Designing a minibinder against a Salmonella cytoplasmic protein

The target is a cytoplasmic protein from Salmonella, possibly a single domain of it.

Target sequence: MLTNVKEIKAIDFFTTGISMVNDKDTAVLISELMLRFGKEVDESVAVVQSRCDEDEFKVYREAVGFIMDEMLIKIMNPLYEKHPEIKPKGLK

Starting binder sequence: DEASEWAREAYKAFLLFQIESLEEALEETTDPEKRAILERALERVEYQYYEFLEDDGDEEEEEEEEEE

Structure prediction before any mutation:
Amino acid sequence: MLTNVKEIKAIDFFTTGISMVNDKDTAVLISELMLRFGKEVDESVAVVQSRCDEDEFKVYREAVGFIMDEMLIKIMNPLYEKHPEIKPKGLK
Amino acid sequence: DEASEWAREAYKAFLLFQIESLEEALEETTDPEKRAILERALERVEYQYYEFLEDDGDEEEEEEEEEE
């Protein structure tokens, strides 16, 4: 467990964000999870737009925008930098 | 492969949603410091979107250019 100084120093490693997920298969799962979250959250924005006041919709959409931006910057981009082959490509 | 196609569509939609959200926020934001932050974020996401579209470099892109 994290009960000695050496293991505590290993935890500092997470603050770099560059080596977040070394295992390729795990990186694929996390990438797909992030993409599913984005799709479902986007669908929830449409639900709010259709069922709630415009002011509520705008506040919700803005919150979603910030959340998805953080997912891209802090999780997805580091994953793709480490594992470029799993990054979705355009027509290819 | 359907999984790969799904991922491409989801990533594309993800980036487009971000671009739209940032553009909407810029239209409502007048604070210069907030605008600078939003513009930097928008530039980053737009670059990733164009990189996504151009990563193949295929004949289709060149064909459009050759029409000129």
């Amino acid at each position: 467990m994290l009960t000695n100084v050496k293991e505590i120093k290993a935890i500092d490693f997470f603050t770099t964000g560059i080596s977040m997920v070394n295992d390729k298969d795990t990186a694929v799962l996390i990438s797909e999870l992030m993409l599913r979250f984005g799709k479902e959250v986007d669908e929830s924005v449409a639900v709010v737009q259709s069922r709630c006041d415009e002011d509520e919709f705008k506040v919700y959409r803005e919150a979603v925008g910030f959340i998805m931006d953080e997912m891209l910057i802090k999780i997805m981009n580091p994953l793709y930098e480490k594992h470029p082959e799993i990054k979705p490509k355009g027509l290819k | 492969d359907e999984a790969s196609e799904w991922a491409r569509e989801a990533y594309k939609a993800f980036l487009l949603f971000q671009i739209e959200s940032l553009e909407e926020a810029l239209e409502e934001t007048t604070d210069p410091e907030k605008r600078a932050i939003l513009e930097r974020a928008l530039e980053r996401v737009e670059y990733q979107y164009y990189e996504f579209l151009e990563d193949d470099g295929d004949e289709e892109e060149e064909e459009e250019e050759e029409e000129e």

All structures and outcomes here are computed predictions, and none has been tested in the laboratory.

The first mutant makes two swaps in the binder, Y11I and V45N. Y11, on helix 1, rests against target L35, M76, Y80, K87 and P88, while V45, on helix 2, only grazes target D69 and L72. The pair is predicted to destabilize the complex, so the starting design remains the parent, the best design so far. No reliable pose emerges, so blaming the lost ring is only a guess.

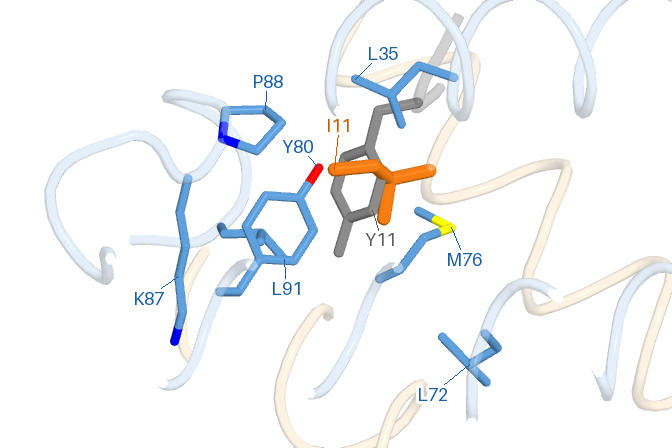
Y11I is shown near target L35, M76 and Y80, with the old side chain gray, the new one orange and target residues blue. Each close-up shows one of several predicted models, with close polar atoms joined by dashes; a bond that most other predictions lack is treated as absent in the text.

Next come Q18P and F52N. Q18 contacts target G65, M68 and D69, and F52 lies along the target's P88 to G90 loop. This mutant is predicted to strengthen binding and becomes the parent. P18 touches only target D69, while N52 hydrogen-bonds to target K87 and meets L91. Proline usually strains a helix, so the rearranged loop contacts may be responsible, though neither swap is isolated.

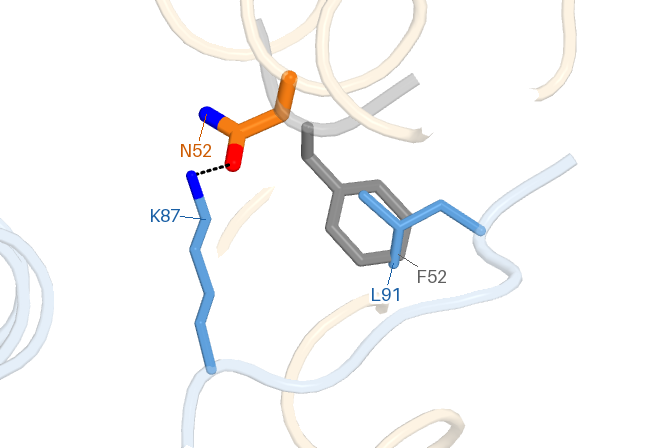
F52N is shown with target K87 and L91, the old binder overlaid on the new pose.

P18I and L22F change helix 1 residues that touch target D69 and F66, respectively. The result is computed to be favorable, and both swaps are kept. I18 reaches target M68 as well as D69, and F22 spreads over target G65, F66 and D69. Removing proline probably steadies the helix, while a ring can cover the surface that a glycine leaves open.

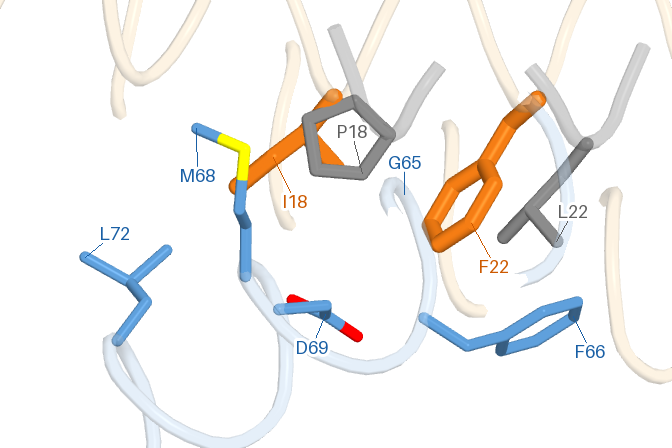
P18I and L22F are shown with target G65, F66, M68 and D69.

The next mutant combines S4A, E24F and A41R. S4 has no lasting contact, E24 leans on target R61, and A41 brushes target D69. Together they are predicted to stabilize the complex, and all are carried forward. A4 stays free and F24 stays on target R61, but R41 now lies against target F66 and forms salt bridges with D69 and E70. Matching that acidic patch is the likeliest benefit.

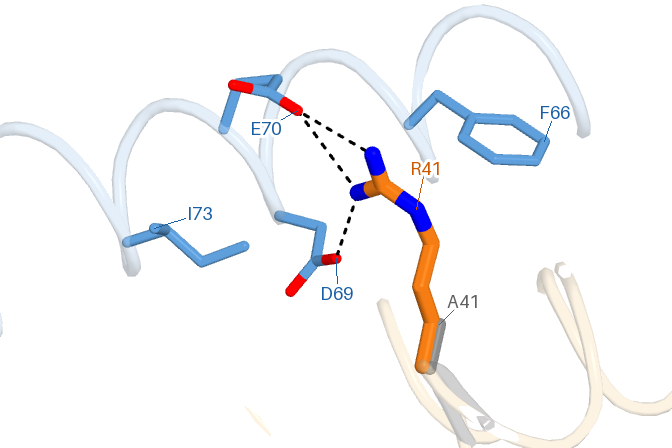
A41R is shown with target F66, D69, E70 and I73.

Consider A7G, R44E and D56W. A7 touches target P88, R44 pairs with target D69 and rests on I73, and D56 meets target L91. Binding is predicted to weaken, and the parent stands. G7 and W56 only skim the target, and E44 loses contact. An acid near target D69 is probably repelled, and glycine may also loosen helix 1.

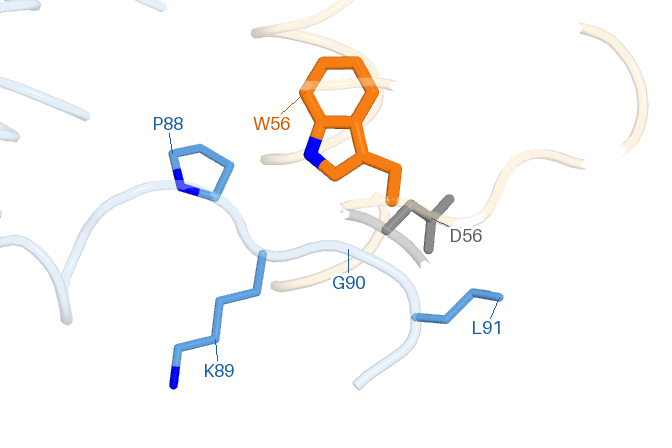
D56W is shown beside target P88, K89, G90 and L91.

F24W, E28F and L38V replace residues that contact target R61, K58 and F66, respectively, E28 through a salt bridge. The combination is computed to be unfavorable and is dropped. W24 extends to target F57 and K58, F28 touches that lysine without a charge pair, and V38 still meets target F66. The extra aromatic surface may not repay the lost salt bridge or valine's poorer fit to a helix.

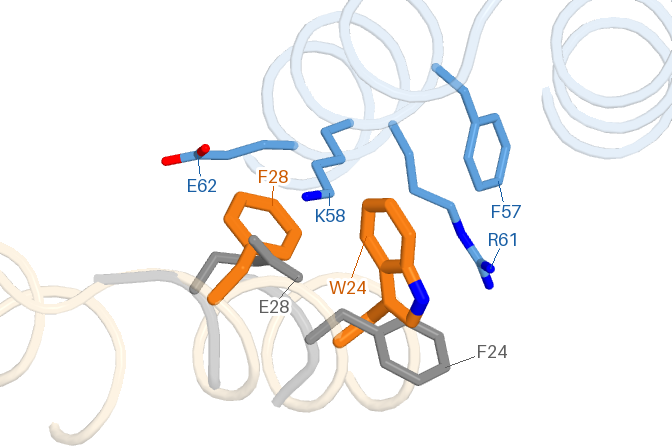
F24W and E28F are shown with target F57, K58 and R61.

F14Y and I18A sit one helical turn apart. F14 nestles among target G38, M68, M71 and M76, and I18 covers target M68, D69 and L72. These swaps are predicted to destabilize the complex and are not kept. Y14 retains the ring's contacts and adds a hydrogen bond to the target's M68 backbone, whereas A18 no longer reaches the target. Lost isoleucine packing is the likelier cost.

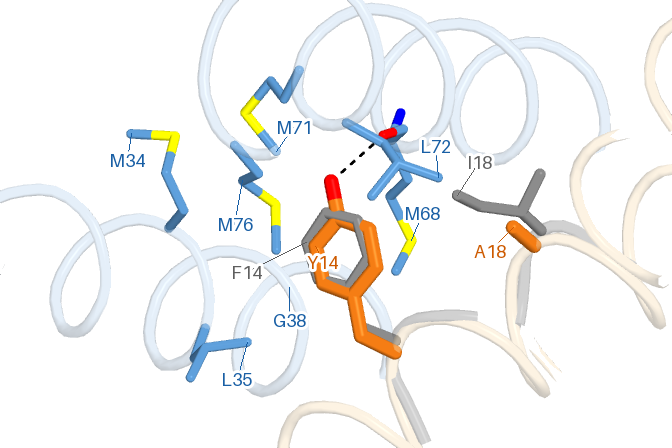
F14Y and I18A are shown with target G38, M68, M71, L72 and M76.

D56H and D58L remove two acids: D56 touches target L91, and D58, in a binder loop, has no regular partner. Predicted binding is essentially unchanged, so the parent stays. H56 lies against target G90, L91 and K92, while L58 remains free. Extra contact with this possibly mobile end of the target seems to be worth little.

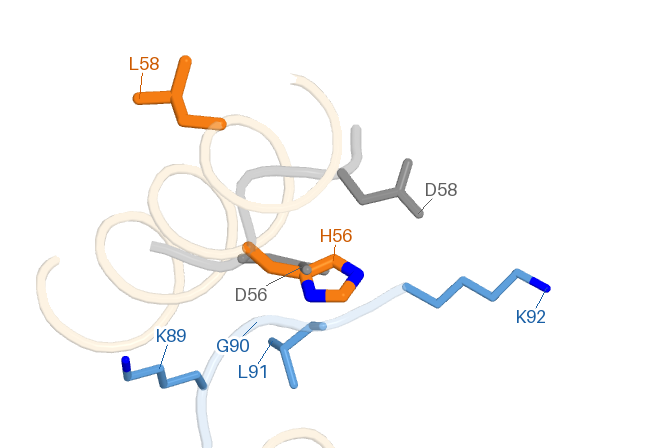
D56H and D58L are shown with target G90, L91 and K92.

Now take F14M, F24E and R44Q. F14 occupies the target's methionine-lined pocket, F24 rests on target R61, and R44 engages target D69 and I73. The mutant is computed to be unfavorable and is set aside. M14 keeps target M68 and M76 but loses G38 and M71, E24 hardly reaches target R61, and Q44 disengages. Poorer pocket filling and the missing salt bridge could both contribute.

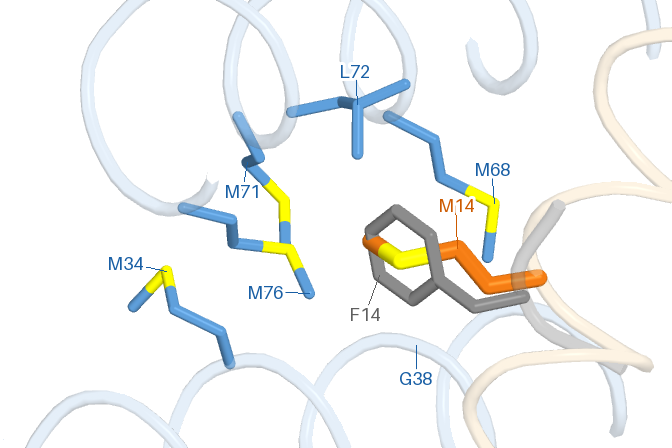
F14M is shown among target G38, M68, M71 and M76.

Another mutant joins R8H and D55E to F14Y in the pocket. In the parent, R8 touches target G90 and D55 touches target K89. The effect is computed to be about neutral, and the parent is retained. H8 and Y14 hydrogen-bond to the target backbone at G90 and M68, respectively, while E55 eases away from target K89. The new bonds may merely replace bonds to water. Tyrosine thus appears tolerated, which points to I18A in the earlier pairing.

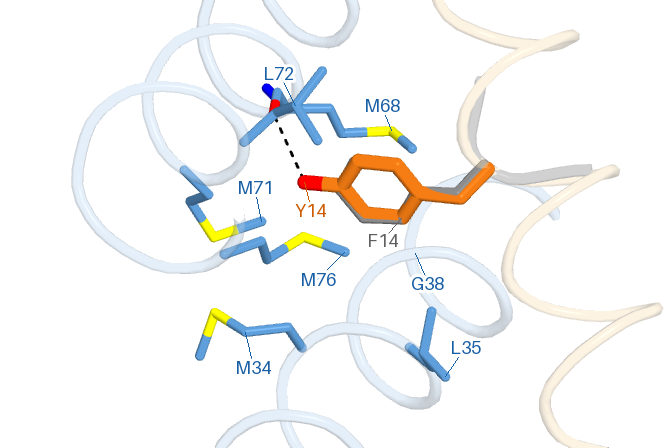
F14Y is shown among target G38, M68, M71 and M76.

E28W and D56E alter the binder's salt bridge to target K58 and its contact with target L91. Little change in binding is predicted, and neither swap is adopted. W28 lies against target K58, and E56 has no persistent contact. Either a broad ring on the lysine compensates for the charge pair, or that salt bridge matters little.

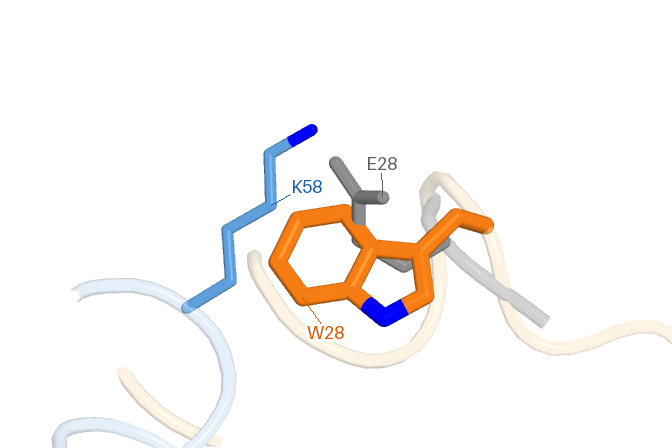
E28W is shown beside target K58.

S21G, V45R and E51A follow. S21 hydrogen-bonds to the target's R61 backbone, V45 grazes target D69 and L72, and E51 pairs with target K87. This set is predicted to weaken binding and is discarded. G21 and A51 give up those polar links. R45 forms a salt bridge with target D69, but binder R44 loses its own, so the new arginine seems to displace an existing interaction.

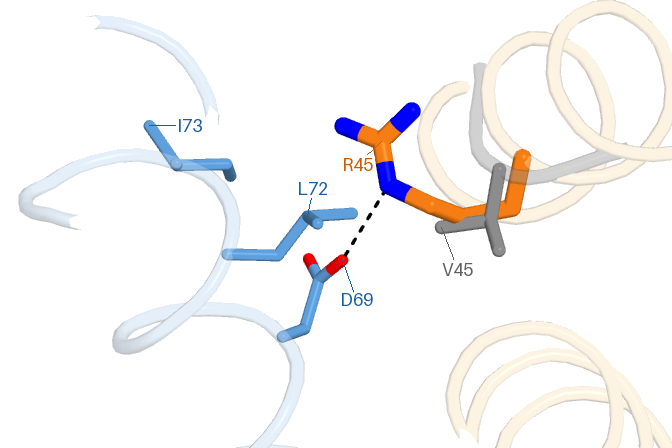
V45R is shown with target D69, L72 and I73.

F14L, K34N and D58T change the pocket ring, a lysine paired with target E62, and a free loop residue. The outcome is computed to be unfavorable, leaving the parent in place. L14 misses target G38 and M71, and neither N34 nor T58 holds a contact. Leucine may underfill the pocket, although the lost salt bridge could matter as much.

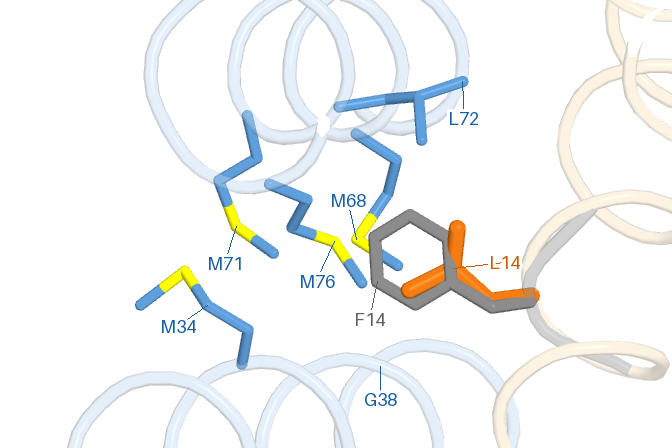
F14L is shown among target G38, M68, M71 and M76.

In the mutant D1Q, E28A and K34E, the original D1 is free, while E28 and K34 pair with target K58 and E62. The swaps are predicted to destabilize the complex and are left behind. None of the new residues stays in contact with the target. Since E28W was tolerated, placing an acid near target E62 is a plausible cause, though alanine also forfeits the packing that tryptophan kept.

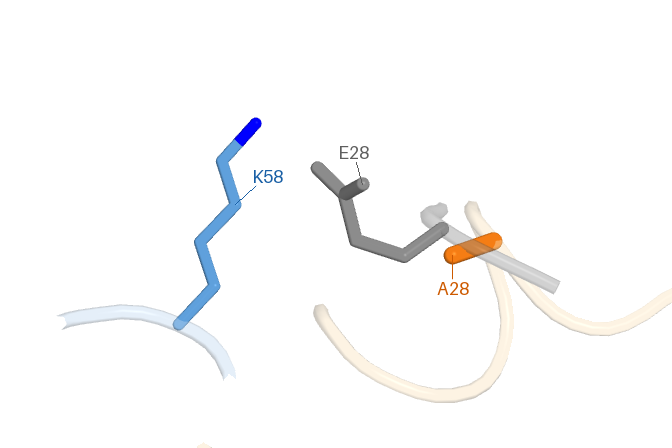
E28A is shown beside target K58.

F14M and R44Q now return without F24E, again replacing the pocket ring and a partner of target D69. Weaker binding is predicted, and the parent holds. M14 touches only target M68 and M76, Q44 is disengaged, and binder I18 slips off target L72. These two swaps therefore suffice for a loss, although their shares cannot be separated.

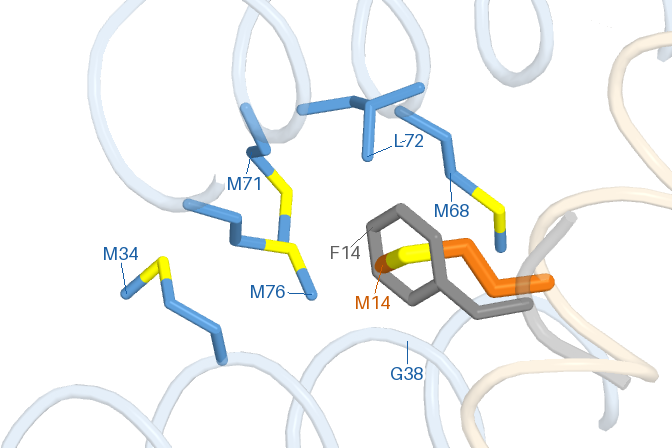
F14M is shown with target M34, G38, M68, M71 and M76.

Next are R8Y, D56N and E68Q. R8 touches target G90, D56 touches target L91, and the binder's terminal E68 is free. The mutant is predicted to stabilize the complex and becomes the parent. Y8 lies along target P88, K89 and G90, N56 hydrogen-bonds to the target's G90 backbone, and Q68 remains free. A closer fit around this loop probably explains the gain.

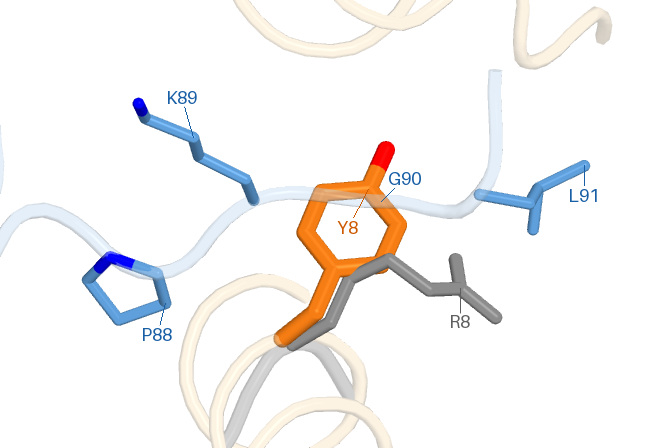
R8Y is shown with target P88, K89, G90 and L91.

Of the residues changed by E27K, Q48D and D55E, only Q48 has steady contacts in this parent, resting on target L72 and hydrogen-bonding to N77. The swaps are computed to be unfavorable and are not retained. D48 keeps the hydrogen bond but loses target L72, while K27 and E55 stay unengaged. A shorter, charged side chain probably suits this partly nonpolar spot less well.

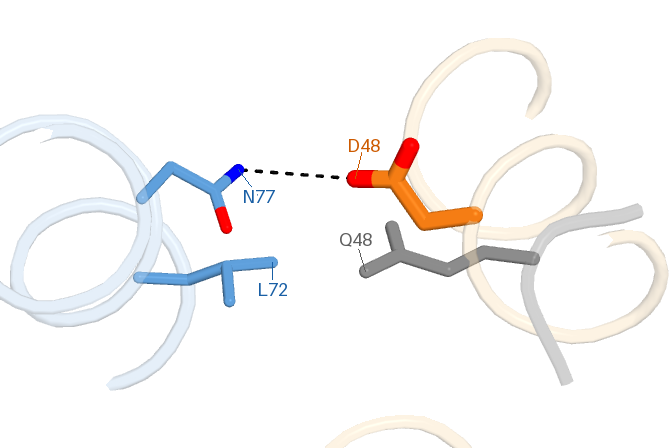
Q48D is shown with target L72 and N77.

F14I and N52Q replace the pocket ring and an asparagine that now only brushes target K87. They are predicted to weaken binding, so the parent is unchanged. I14 gains target L35 but loses M71, and Q52 makes a main-chain hydrogen bond with target K92. Like methionine and leucine, isoleucine fails to reach target M71, which suggests that the pocket prefers a ring.

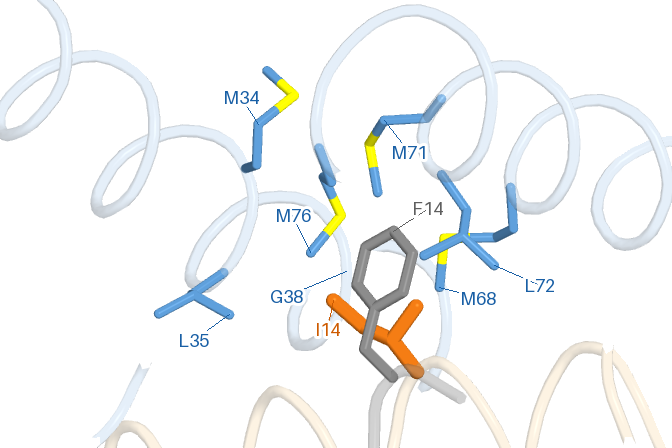
F14I is shown among target L35, G38, M68, M71 and M76.

The best design overall is the parent formed by R8Y, D56N and E68Q. Relative to the start it also carries S4A, Q18I (by way of proline), L22F, E24F, A41R and F52N, and it is computed to be far more favorable.

Final binder sequence: DEAAEWAYEAYKAFLLFIIESFEFALEETTDPEKRAILERRLERVEYQYYENLEDNGDEEEEEEEEEQ

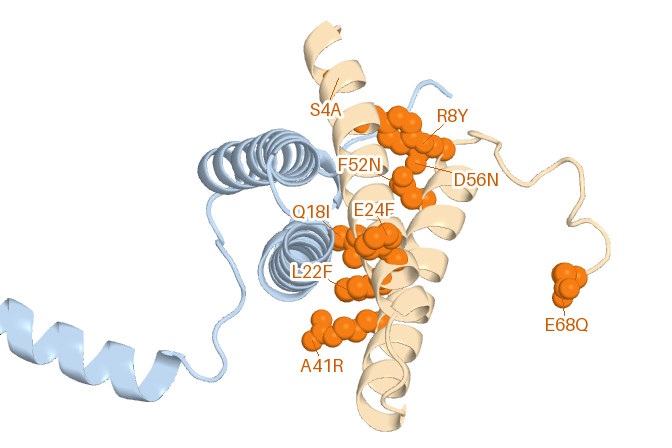
The whole final complex is shown with the target pale blue, the binder pale orange and side chains that differ from the start as orange spheres.

For this target, the predictions favor a nonpolar, largely aromatic face on binder helix 1. That means a ring at 14 for the methionine-lined pocket, Y11 and F17 on either side, isoleucine at 18, and phenylalanine at 22 over target G65 and F66. Binder Y8 and N56 appear to suit the target's P88 to G90 loop. On helix 2, the predictions favor positive side chains at 34, 41 and 44, facing target E62, D69 and E70, and glutamine at 48 beside target L72 and N77.

Because the swaps came in groups, these preferences are inferences. They argue against nonaromatic residues at binder positions 11 and 14, alanine at 18, aspartate at 48, removing the positive charge at 34 or 44, and adding an arginine at 45 that competes with its neighbor.